Notebook on an Antibody Fv Against a gp53-like Protein of Pseudomonas aeruginosa

The most distinctive residue at this site is a strand arginine of the target, whose positive charge faces a glutamate on the antibody's light chain. The target is a gp53-like domain-containing protein from Pseudomonas aeruginosa, and the stretch used here may be only one domain of it. The binder is an Fv, with its heavy and light variable domains written VH and VL. Structures and binding calls alike are computed here; none is measured. Residues are counted straight along each chain as shown.

Target sequence: CQSGVWQQLGAGDLAVFGDDGYTKLPSGLIIQWGSKAVSGAAVTTVPLPMCFPIRLFSATASLEIAGYAGNASERYISGSSNCSITFTTYNNIGRVAYMAIGY

Starting binder, the first baseline: VH: DVQLVESGGGLVQPGGSRKLSCSASGFSISKDIMHWVRQAPEKGLEWVAYILPVRGTAYYADTVKGRFTISRDDPKNTLFLQMTSLRSEDTAMYYCVRQPPEDEPPGGYFWGQGTTLTVSS VL: DIVMTQATSSVPVTPGESVSISCRSSKSLSYEDEPPPLYWFLQRPGQSPQLLIYRASNRASGVPDRFSGSGSGTAFTLTISRLEAEDVGVYYCMQNYSNPITFGAGTKLELK

Folding the sequences together gives this model.
């Protein structure tokens, strides 16, 4: 089924379906996603595909490619704004995937 | 007027303890990865420890693990290194190093002036 | 541990020359299209180290354009074109690819 793709094509500015993207629901809720390659110990700020007009409610992140388990390999969101997500990483490399919800 | 100022060094006997401090001014360390790096007399640089922002997870060089503890007090804009079971090999200039988020300032690793620790009988 | 090797410990230099300093890592510092977490610092006599190059090829704020970094994988180079007298000191490379963070032993530039 291509319902999501069909809705993107018909909706114009309401969605961008890509590796990084967003979709706006009829309620006004916006869901955004993306990822960023990171290496080493760093604090990295990544722009969201679009800025939330009013408020970011919540965001989460995970490591797409596992390097280590447990305390030696951490990836976490350490900051955010309506326009960006900030990650803190250490000790390893990987791709951090995120999803953010707001309006 | 951006500064990192280390203090607390001096002469200590082997087996002793010492707490180093690093006071930051002109900026906030609350989002930074903070490091201690040392340099023995007429030697190169050796990383000692770093501590992550927010959760405060710390990592240490094997040469100091179990004897040194890095900590931060973000409201007071201060970084610490608690050292115990000191050895003559710990004699060095100790630098406080700021690693800000990579977009601010771009790529920064900002060093203080250092404080000297001498471990000797 | 990743060993950072700076094979040359000292290089006599003359102002106006171009000079290159090598740094090799015992393991590749590459990951996808991410710039390698390889850093260059200069420690002038009597001073704290200062950052020159971050992530292999990017100049830090305030660093003159005569400094450039290049390299990938396990081999990295710092190049100083039209060297000035104030560029003397010890140059260190550093990796932040994996713990523990490690430095090269340093390469000293000194005037002839």
């Amino acid at each position: 089924c291509q319902s999501g793709v069909w809705q993107q094509l018909g909706a114009g500015d309401l969605a961008v379906f890509g590796d990084d993207g967003y979709t706006k629901l009829p309620s006004g809720l916006i869901i955004q996603w993306g990822s960023k390659a990171v290496s080493g110990a760093a604090v990295t700020t990544v722009p969201l595909p679009m800025c939330f007009p009013i408020r970011l409610f919540s965001a989460t992140a995970s490591l797409e490619i596992a390097g280590y388990a447990g305390n030696a390999s951490e990836r976490y969101i350490s900051g955010s704004s309506n326009c960006s997500i900030t990650f803190t990483t250490y000790n390893n490399i990987g791709r951090v995937a995120y999803m953010a919800i707001g309006y | 007027d951006v500064q990192l100022v280390e203090s607390g060094g001096g002469l200590v006997q082997p087996g002793g303890s010492r707490k180093l401090s690093c006071s930051a001014s002109g900026f906030s360390i609350s989002k930074d990865i903070m490091h201690w790096v040392r340099q023995a007399p007429e030697k190169g640089l050796e990383w000692v420890a770093y501590i992550l922002p927010v959760r405060g997870t710390a990592y240490y060089a094997d040469t100091v693990k179990g004897r040194f503890t890095i900590s931060r007090d973000d409201p007071k804009n201060t970084l610490f290194l608690q050292m115990t079971s000191l050895r003559s090999e710990d004699t060095a200039m100790y630098y406080c190093v700021r690693q800000p988020p990579e977009d601010e300032p771009p790529g920064g690793y900002f060093w203080g002036q250092g404080t000297t620790l001498t471990v000797s009988s | 541990d990743i060993v950072m090797t700076q094979a040359t410990s000292s290089v006599p230099v003359t102002p106006g020359e171009s000079v290159s300093i090598s740094c090799r890592s015992s393991k590749s510092l590459s990951y996808e299209d991410e710039p390698p977490p390889l850093y260059w610092f200069l420690q002038r006599p009597g001073q704290s180290p200062q950052l020159l190059i971050y992530r292999a090829s990017n100049r830090a704020s305030g660093v003159p354009d005569r400094f450039s970094g290049s390299g990938s994988g396990t081999a990295f180079t710092l190049t100083i074109s039209r060297l000035e007298a104030e560029d003397v000191g010890v140059y260190y490379c550093m990796q932040n690819y994996s713990n523990p963070i490690t430095f090269g032993a340093g390469t000293k530039l000194e005037l002839k």

The arginine is Arg95, paired with VL Glu32. Around it the target offers mostly small or uncharged surface. One strand runs through Ala37, Ser39, Ala41, Ala42, Val43, Thr44 and Thr45, and it presents backbone groups as well as side chains. Glu74, Tyr76, Thr88, Tyr90, Asn91 and Ile93 lie on other strand segments, while Tyr68, Gly70 and Ala72 belong to loops. In the starting model VH Ile33 rests on Ala41, Ala42 and Val43, VH Arg55 forms a salt bridge with Glu74, and the side chain of VL Asn96 hydrogen-bonds to the backbone of Ala41. Each step below is compared with the baseline current at that point.

1. This step combines three replacements: VH P101N in CDR-H3, and VL Y97F and N99A in CDR-L3. Pro101 lies against target Val43, Tyr97 against Ile93, and Asn99 against Asn91, to which its backbone also hydrogen-bonds. The variant is annotated as affinity-enhancing by prediction, and it becomes the baseline. Asn101 now touches Val43 and Thr44 and hydrogen-bonds to Thr45. Phe97 reaches Ser39 as well as Ile93 and pairs backbone to backbone with Gly40. Ala99 keeps its backbone bond to Asn91 and rests on Tyr90. A polar amide plausibly suits Thr45 better than proline does, but the three replacements arrive together and none can claim the gain.

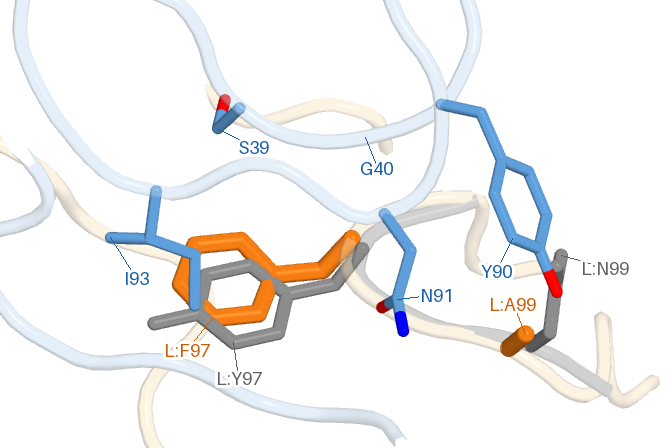
Close-up of VL Y97F and N99A with target residues Ser39, Gly40, Tyr90, Asn91 and Ile93; the old side chains are gray, the new ones orange and the target's residues blue. These views use one predicted model apiece and draw its polar contacts as dashes; only those that persist from model to model count as bonds in the text.

2. The next step is a single replacement in CDR-L3, VL S98N. In the baseline, Ser98 makes only slight contact with target Ala69 and Asn91. Taken on its own, S98N appears to be binding-neutral in the model, and the baseline stays as it is. The longer Asn98 still makes only slight contact, now with Asn91 and Ile93. A likely reading is that added polar length finds no firm partner here, so little is won or lost.

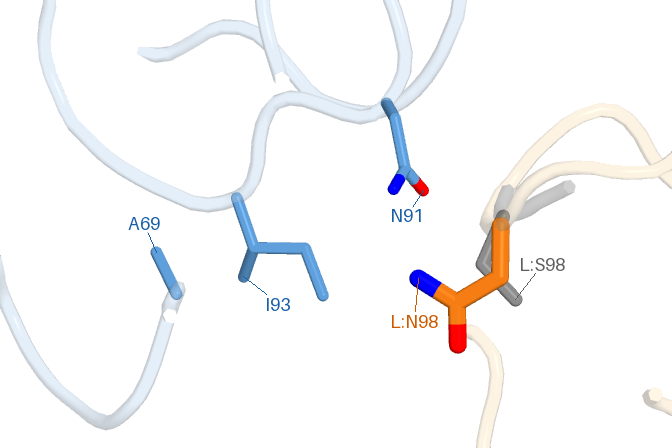
Close-up of VL S98N with target residues Ala69, Asn91 and Ile93.

3. The same position is changed again, this time by VL S98F. The residue replaced is still Ser98, with its light touch on Ala69 and Asn91. The binder's grip on the target is predicted to be tightened, and S98F joins the baseline. Phe98 lies against Tyr68 and Ile93. Elsewhere VH Asp103 forms a salt bridge with Lys36 and VL Tyr31 reaches Arg95, while the backbone bond from VL Ala99 to Asn91 is lost. Since this is a lone replacement, the predicted gain belongs to it. The probable cause is that a large apolar ring covers Tyr68 and Ile93, which serine is too small to do.

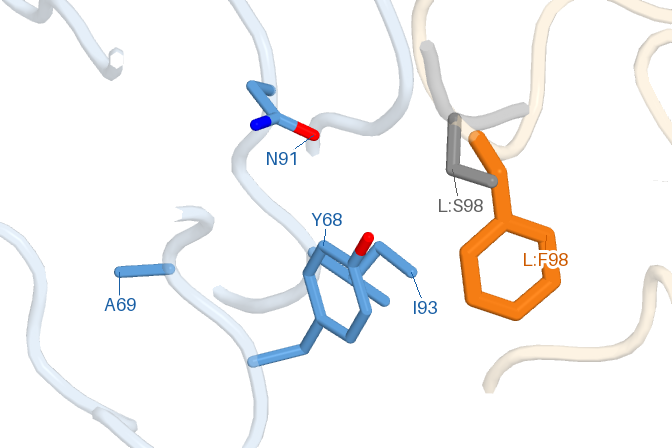
Close-up of VL S98F with target residues Tyr68, Ala69, Asn91 and Ile93.

4. VL F97Y restores the starting residue at position 97, with all else in the baseline kept. Phe97 rests on Ser39 and Ile93, and its backbone pairs with that of Gly40. Under F97Y, the predicted affinity of this binder moves downward, so Phe97 is retained. Tyr97 shows the same contacts as Phe97, so they do not explain the drop. Farther off, VH Asp103 loses its salt bridge with Lys36, VH Tyr59 its contact with Ala72, and VL Tyr31 its contact with Arg95. The two side chains differ by one hydroxyl, and one possible reason is the cost of holding that polar group beside Ile93.

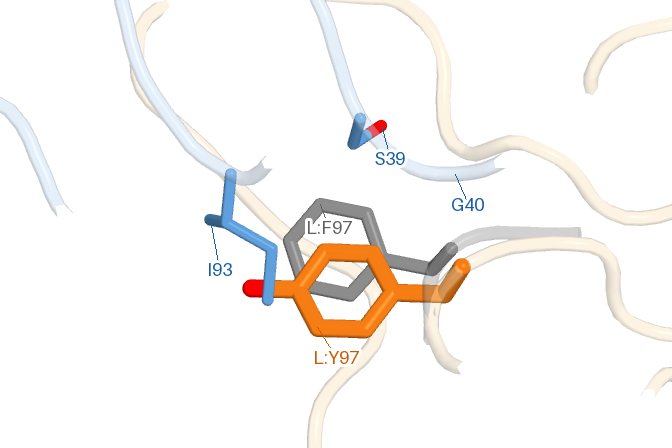
Close-up of VL F97Y with target residues Ser39, Gly40 and Ile93.

5. The neighboring aromatic receives the same kind of change, VL F98Y. Phe98 lies against target Tyr68 and Ile93. Binding-wise, the F98Y variant is predicted to be impaired, and the baseline keeps Phe98. Tyr98 holds Ile93 but no longer Tyr68. The backbone of VL Ala99 regains its bond to Asn91, yet on the heavy chain Leu52 loses Tyr90, Thr57 loses its hydrogen bond to Glu74, and Tyr59 loses Ala72. The added hydroxyl probably fits this apolar contact less well than a plain phenyl ring.

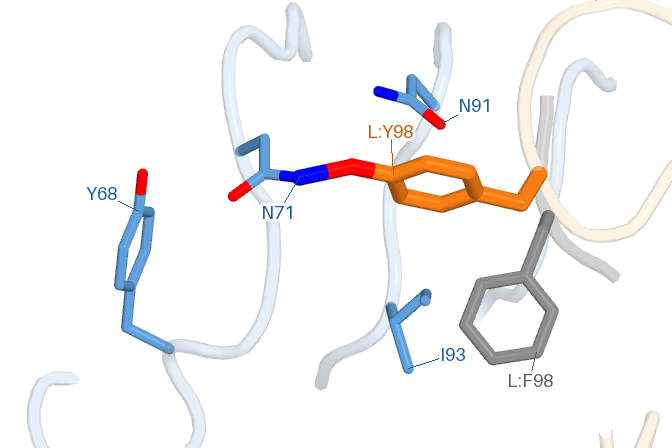
Close-up of VL F98Y with target residues Tyr68, Asn71, Asn91 and Ile93.

6. Three heavy-chain replacements are made together: Y50P and R55N in CDR-H2, and D103S in CDR-H3. Tyr50 rests on Ala41 and Tyr90. Arg55 forms a salt bridge with Glu74 and lies on Tyr76. Asp103 forms a salt bridge with Lys36 and hydrogen-bonds to the backbone of Thr45. The variant is annotated as affinity-enhancing, again by prediction, and all three replacements enter the baseline. Pro50 keeps Tyr90 only. Asn55 hydrogen-bonds to both Glu74 and Tyr76, and Ser103 retains the bond to Thr45's backbone. VH Asn101 now also bonds to that backbone, and VH Leu52 reaches Tyr76. Short polar side chains may serve Glu74 and Thr45 without needing full charges, though the separate contributions remain unknown.

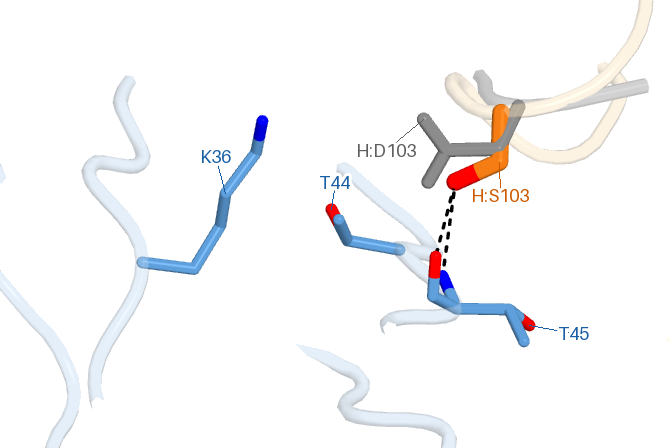
Close-up of VH D103S with target residues Lys36, Thr44 and Thr45.

7. Position 98 of the light chain is revisited with VL F98L. In the current baseline Phe98 touches Tyr68, Asn91 and Ile93. Taken on its own, F98L appears to be binding-neutral by prediction, and the baseline is unchanged. Leu98 still covers Tyr68 and Ile93 but gives up Asn91, and VL Tyr31 no longer reaches Arg95. The result suggests that apolar bulk matters more here than an aromatic ring as such.

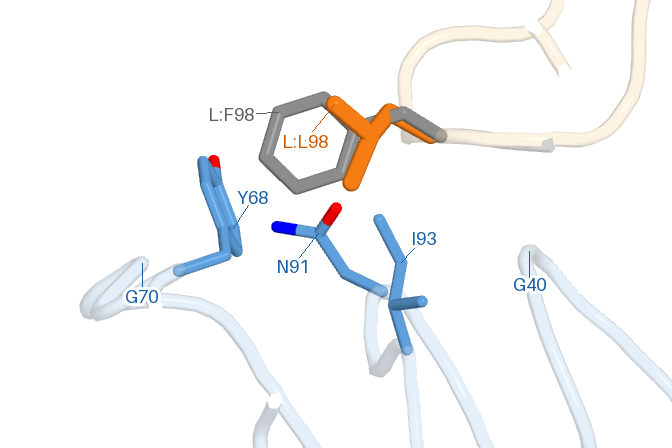
Close-up of VL F98L with target residues Gly40, Tyr68, Gly70, Asn91 and Ile93.

8. This step joins VH N101P and S103D with VL F98S. Asn101 touches Val43 and Thr44 and hydrogen-bonds to both the side chain and the backbone of Thr45. Ser103 bonds to that same backbone, and Phe98 covers Tyr68, Asn91 and Ile93. With all three changed, the binder's grip on the target is predicted to be loosened, and none is carried forward. Pro101 rests on Val43 alone, Asp103 touches Thr45 without a hydrogen bond, and Ser98 bonds to Asn92 in place of its former apolar contacts. Lost polar contacts at Thr45 and lost apolar cover at Tyr68 could both contribute; the step cannot divide the blame.

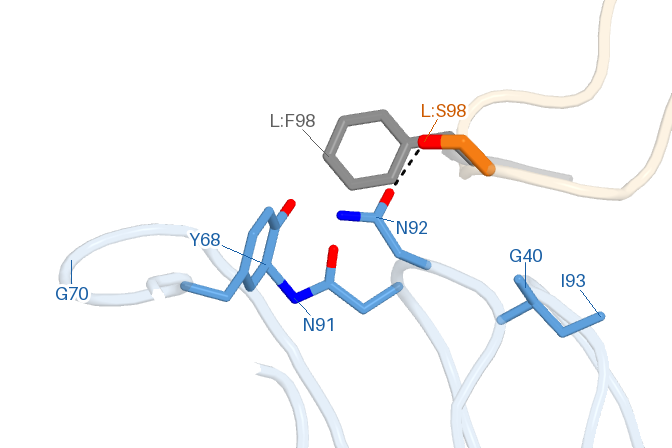
Close-up of VL F98S with target residues Gly40, Tyr68, Gly70, Asn91, Asn92 and Ile93.

9. VH L52M in CDR-H2 is paired with two CDR-L1 replacements, VL Y31I and P37Y. Leu52 spans Glu74, Tyr76, Thr88 and Tyr90. Tyr31 lies on Ala37, Ile93, Gly94 and Arg95, whereas Pro37 only grazes Ser39. Under this combination the predicted affinity moves downward, and the baseline stands. Met52 retains only Tyr90, and Ile31 only Ala37 and Gly94. Tyr37 gains contact with Ser39 and a hydrogen bond to its backbone, but that addition does not rescue the whole. The smaller footprints of Met52 and Ile31 are a plausible reason, with no way to weigh one against the other.

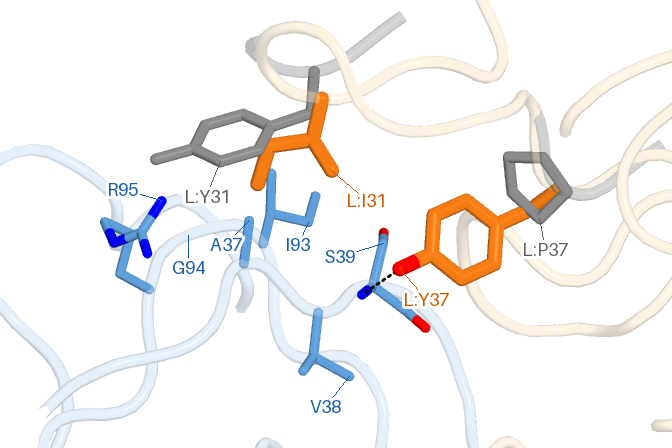
Close-up of VL Y31I and P37Y with target residues Ala37, Val38, Ser39, Ile93, Gly94 and Arg95.

10. The replacements here are VH P53R and Y59Q with VL F97L. Pro53 rests on Val43 and Thr88, and its backbone hydrogen-bonds to Tyr76. Tyr59 touches Ala72 and Tyr90. Phe97 covers Ser39 and Ile93 and pairs with the backbone of Gly40. Binding-wise, the variant is predicted to be severely impaired, and the baseline is kept. The model gives no dependable placement of this variant on the target, so there are no new contacts to interpret. Putting a bulky charged arginine where proline meets Val43 may be part of the trouble, but any of the three could be responsible.

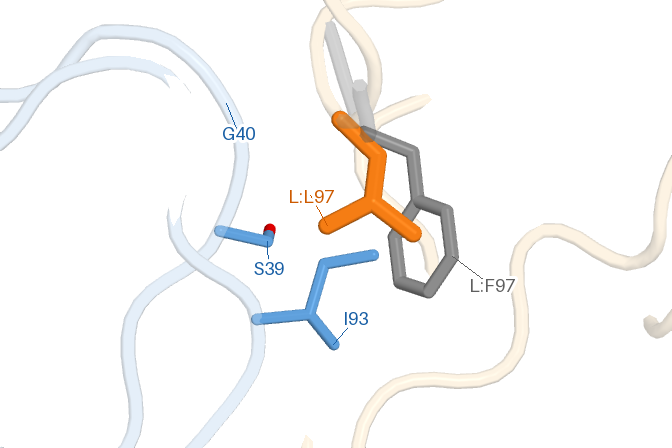
Close-up of VL F97L, with the variant laid onto the earlier design's pose, and target residues Ser39, Gly40 and Ile93.

11. A lone replacement, VH S103M, tests the CDR-H3 position beside Thr45. Ser103 touches Thr45 and hydrogen-bonds to its backbone. The variant is annotated as affinity-preserving in the computation, and Ser103 stays in the baseline. Met103 gives up the hydrogen bond but spreads over Thr44 and Thr45. VL Tyr31 again loses Arg95. Broader apolar contact probably offsets the missing polar one, which would make this position tolerant of either style.

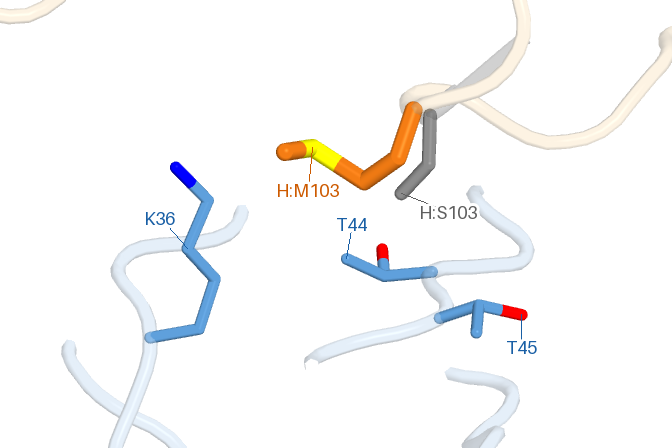
Close-up of VH S103M with target residues Lys36, Thr44 and Thr45.

12. VH I33V in CDR-H1 and Y59W beside CDR-H2 are combined with VL A99R. Ile33 covers Ala41, Ala42 and Val43; Tyr59 touches Ala72 and Tyr90; Ala99 rests on Tyr90 and Asn91, with a backbone bond to Asn91. Taken together, the three appear to disfavor binding strongly in the prediction, and the baseline does not move. Val33 has only a faint touch on Val43. Trp59 trades Ala72 for Glu74, and Arg99 keeps its two neighbors but not the backbone bond. The backbone pairing of VL Phe97 with Gly40 also disappears. Valine's smaller size may explain the weaker cover at position 33, but not necessarily the whole loss.

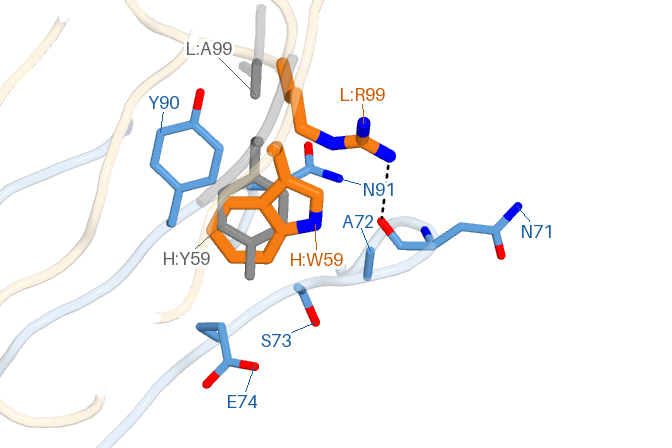
Close-up of VL A99R and VH Y59W with target residues Asn71, Ala72, Ser73, Glu74, Tyr90 and Asn91.

13. This step brings together VH N55G, VH N101P and VL F98S. Asn55 hydrogen-bonds to Glu74 and Tyr76, Asn101 bonds to Thr45, and Phe98 covers Tyr68, Asn91 and Ile93. The binder's grip is predicted to be greatly loosened, and the baseline remains. Gly55 has no lasting contact with the target, Pro101 keeps only Val43, and Ser98 hydrogen-bonds to Asn91. VH Leu52 also withdraws from Glu74 and Tyr76, and the backbone bond from VH Pro53 to Tyr76 is gone. Glycine has no side chain to answer Glu74, a likely part of the loss alongside the other two changes.

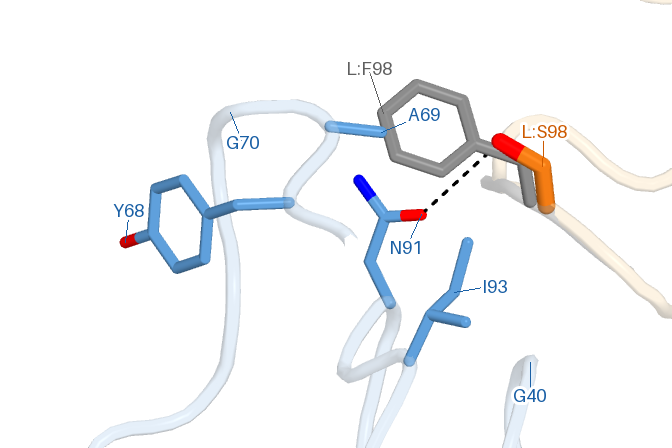
Close-up of VL F98S with target residues Gly40, Tyr68, Ala69, Gly70, Asn91 and Ile93.

14. VH I33P and Y59H are tried with VL F98M. Ile33 covers Ala41, Ala42 and Val43, Tyr59 touches Ala72 and Tyr90, and Phe98 touches Tyr68, Asn91 and Ile93. Under these replacements the predicted affinity moves far downward, and the baseline is retained. Pro33 holds Val43 only and Met98 holds Tyr68 only, while His59 shows the same contacts as Tyr59. VH Leu52 pulls away from Glu74, Tyr76 and Thr88. Reduced apolar cover at positions 33 and 98 is a reasonable partial explanation, but the contributions stay entangled.

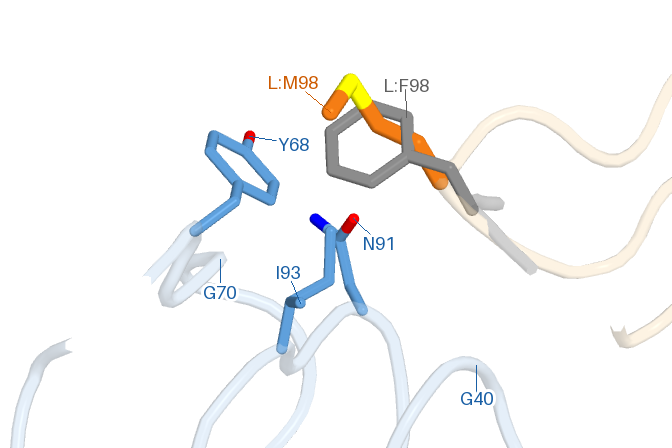
Close-up of VL F98M with target residues Gly40, Tyr68, Gly70, Asn91 and Ile93.

15. VL P37S is a single replacement in CDR-L1. Pro37 makes only marginal contact with target Ser39. Binding-wise, the P37S variant is predicted to be unchanged, and Pro37 remains in the baseline. Ser37 touches Ser39 just as lightly, and VL Tyr31 loses Arg95 once more. With so little contact before or after, the side chain at position 37 probably has little influence here.

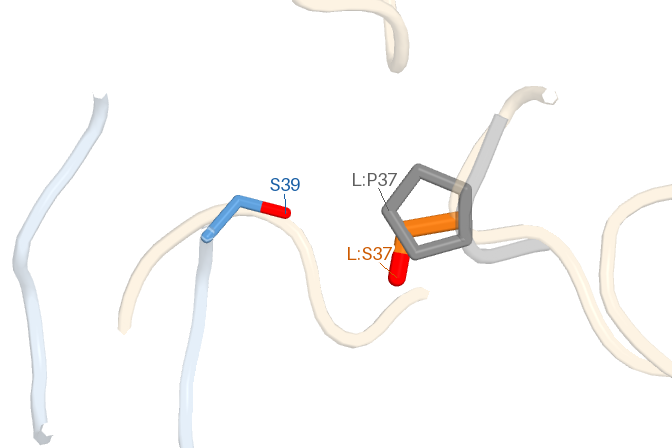
Close-up of VL P37S with target residue Ser39.

The overall best is the baseline set at step 6. It carries VH Y50P, R55N, P101N and D103S, with VL Y97F, S98F and N99A, and is predicted to bind far better than the starting design. Whether it binds in reality is unknown.

Final binder: VH: DVQLVESGGGLVQPGGSRKLSCSASGFSISKDIMHWVRQAPEKGLEWVAPILPVNGTAYYADTVKGRFTISRDDPKNTLFLQMTSLRSEDTAMYYCVRQPNESEPPGGYFWGQGTTLTVSS VL: DIVMTQATSSVPVTPGESVSISCRSSKSLSYEDEPPPLYWFLQRPGQSPQLLIYRASNRASGVPDRFSGSGSGTAFTLTISRLEAEDVGVYYCMQNFFAPITFGAGTKLELK

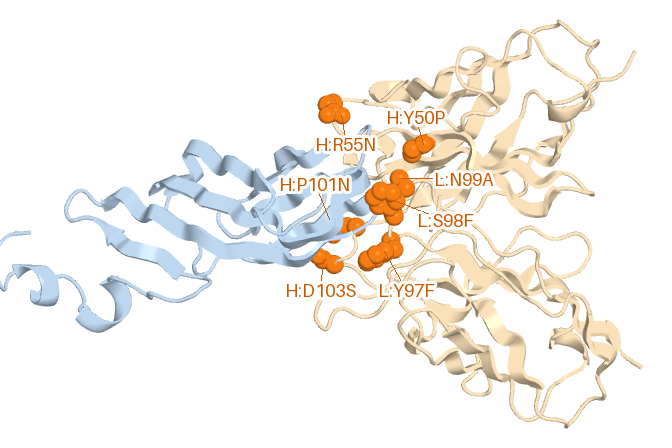
The whole final complex, with the target pale blue, the binder pale orange and the side chains that differ from the start shown as orange spheres.

What this target wants from a binder, as far as the predictions show, is apolar cover combined with short polar side chains. The clearest evidence is at VL 98, facing Tyr68 and Ile93: phenylalanine is favored over serine and tyrosine in single replacements, and leucine does equally well. At VL 97, phenylalanine is favored over tyrosine beside Ile93.

On the heavy chain, the predictions favor asparagine at 101 for Thr45 and at 55 for Glu74 and Tyr76, although neither was tested alone. Position 103 accepts serine or methionine. Isoleucine at 33, leucine at 52, proline at 53 and tyrosine at 59 are best kept, since every combination that alters them is predicted to do worse; their individual weights are unsettled. The same caution applies to VL Tyr31 and the small VL Ala99. Contact between Tyr31 and Arg95 is not decisive by itself, because it disappears in several variants predicted to be neutral. VL Glu32 remains the natural partner for Arg95's charge, though it was never varied.

The predictions advise against a hydroxyl on the CDR-L3 aromatics at 97 and 98. They also give reason for caution about shrinking the apolar cover over Ala41, Ala42 and Val43, or removing the polar side chains that meet Glu74 and Thr45. An added hydrogen bond, such as Tyr37's to Ser39, is no assurance of a better design when other contacts shrink.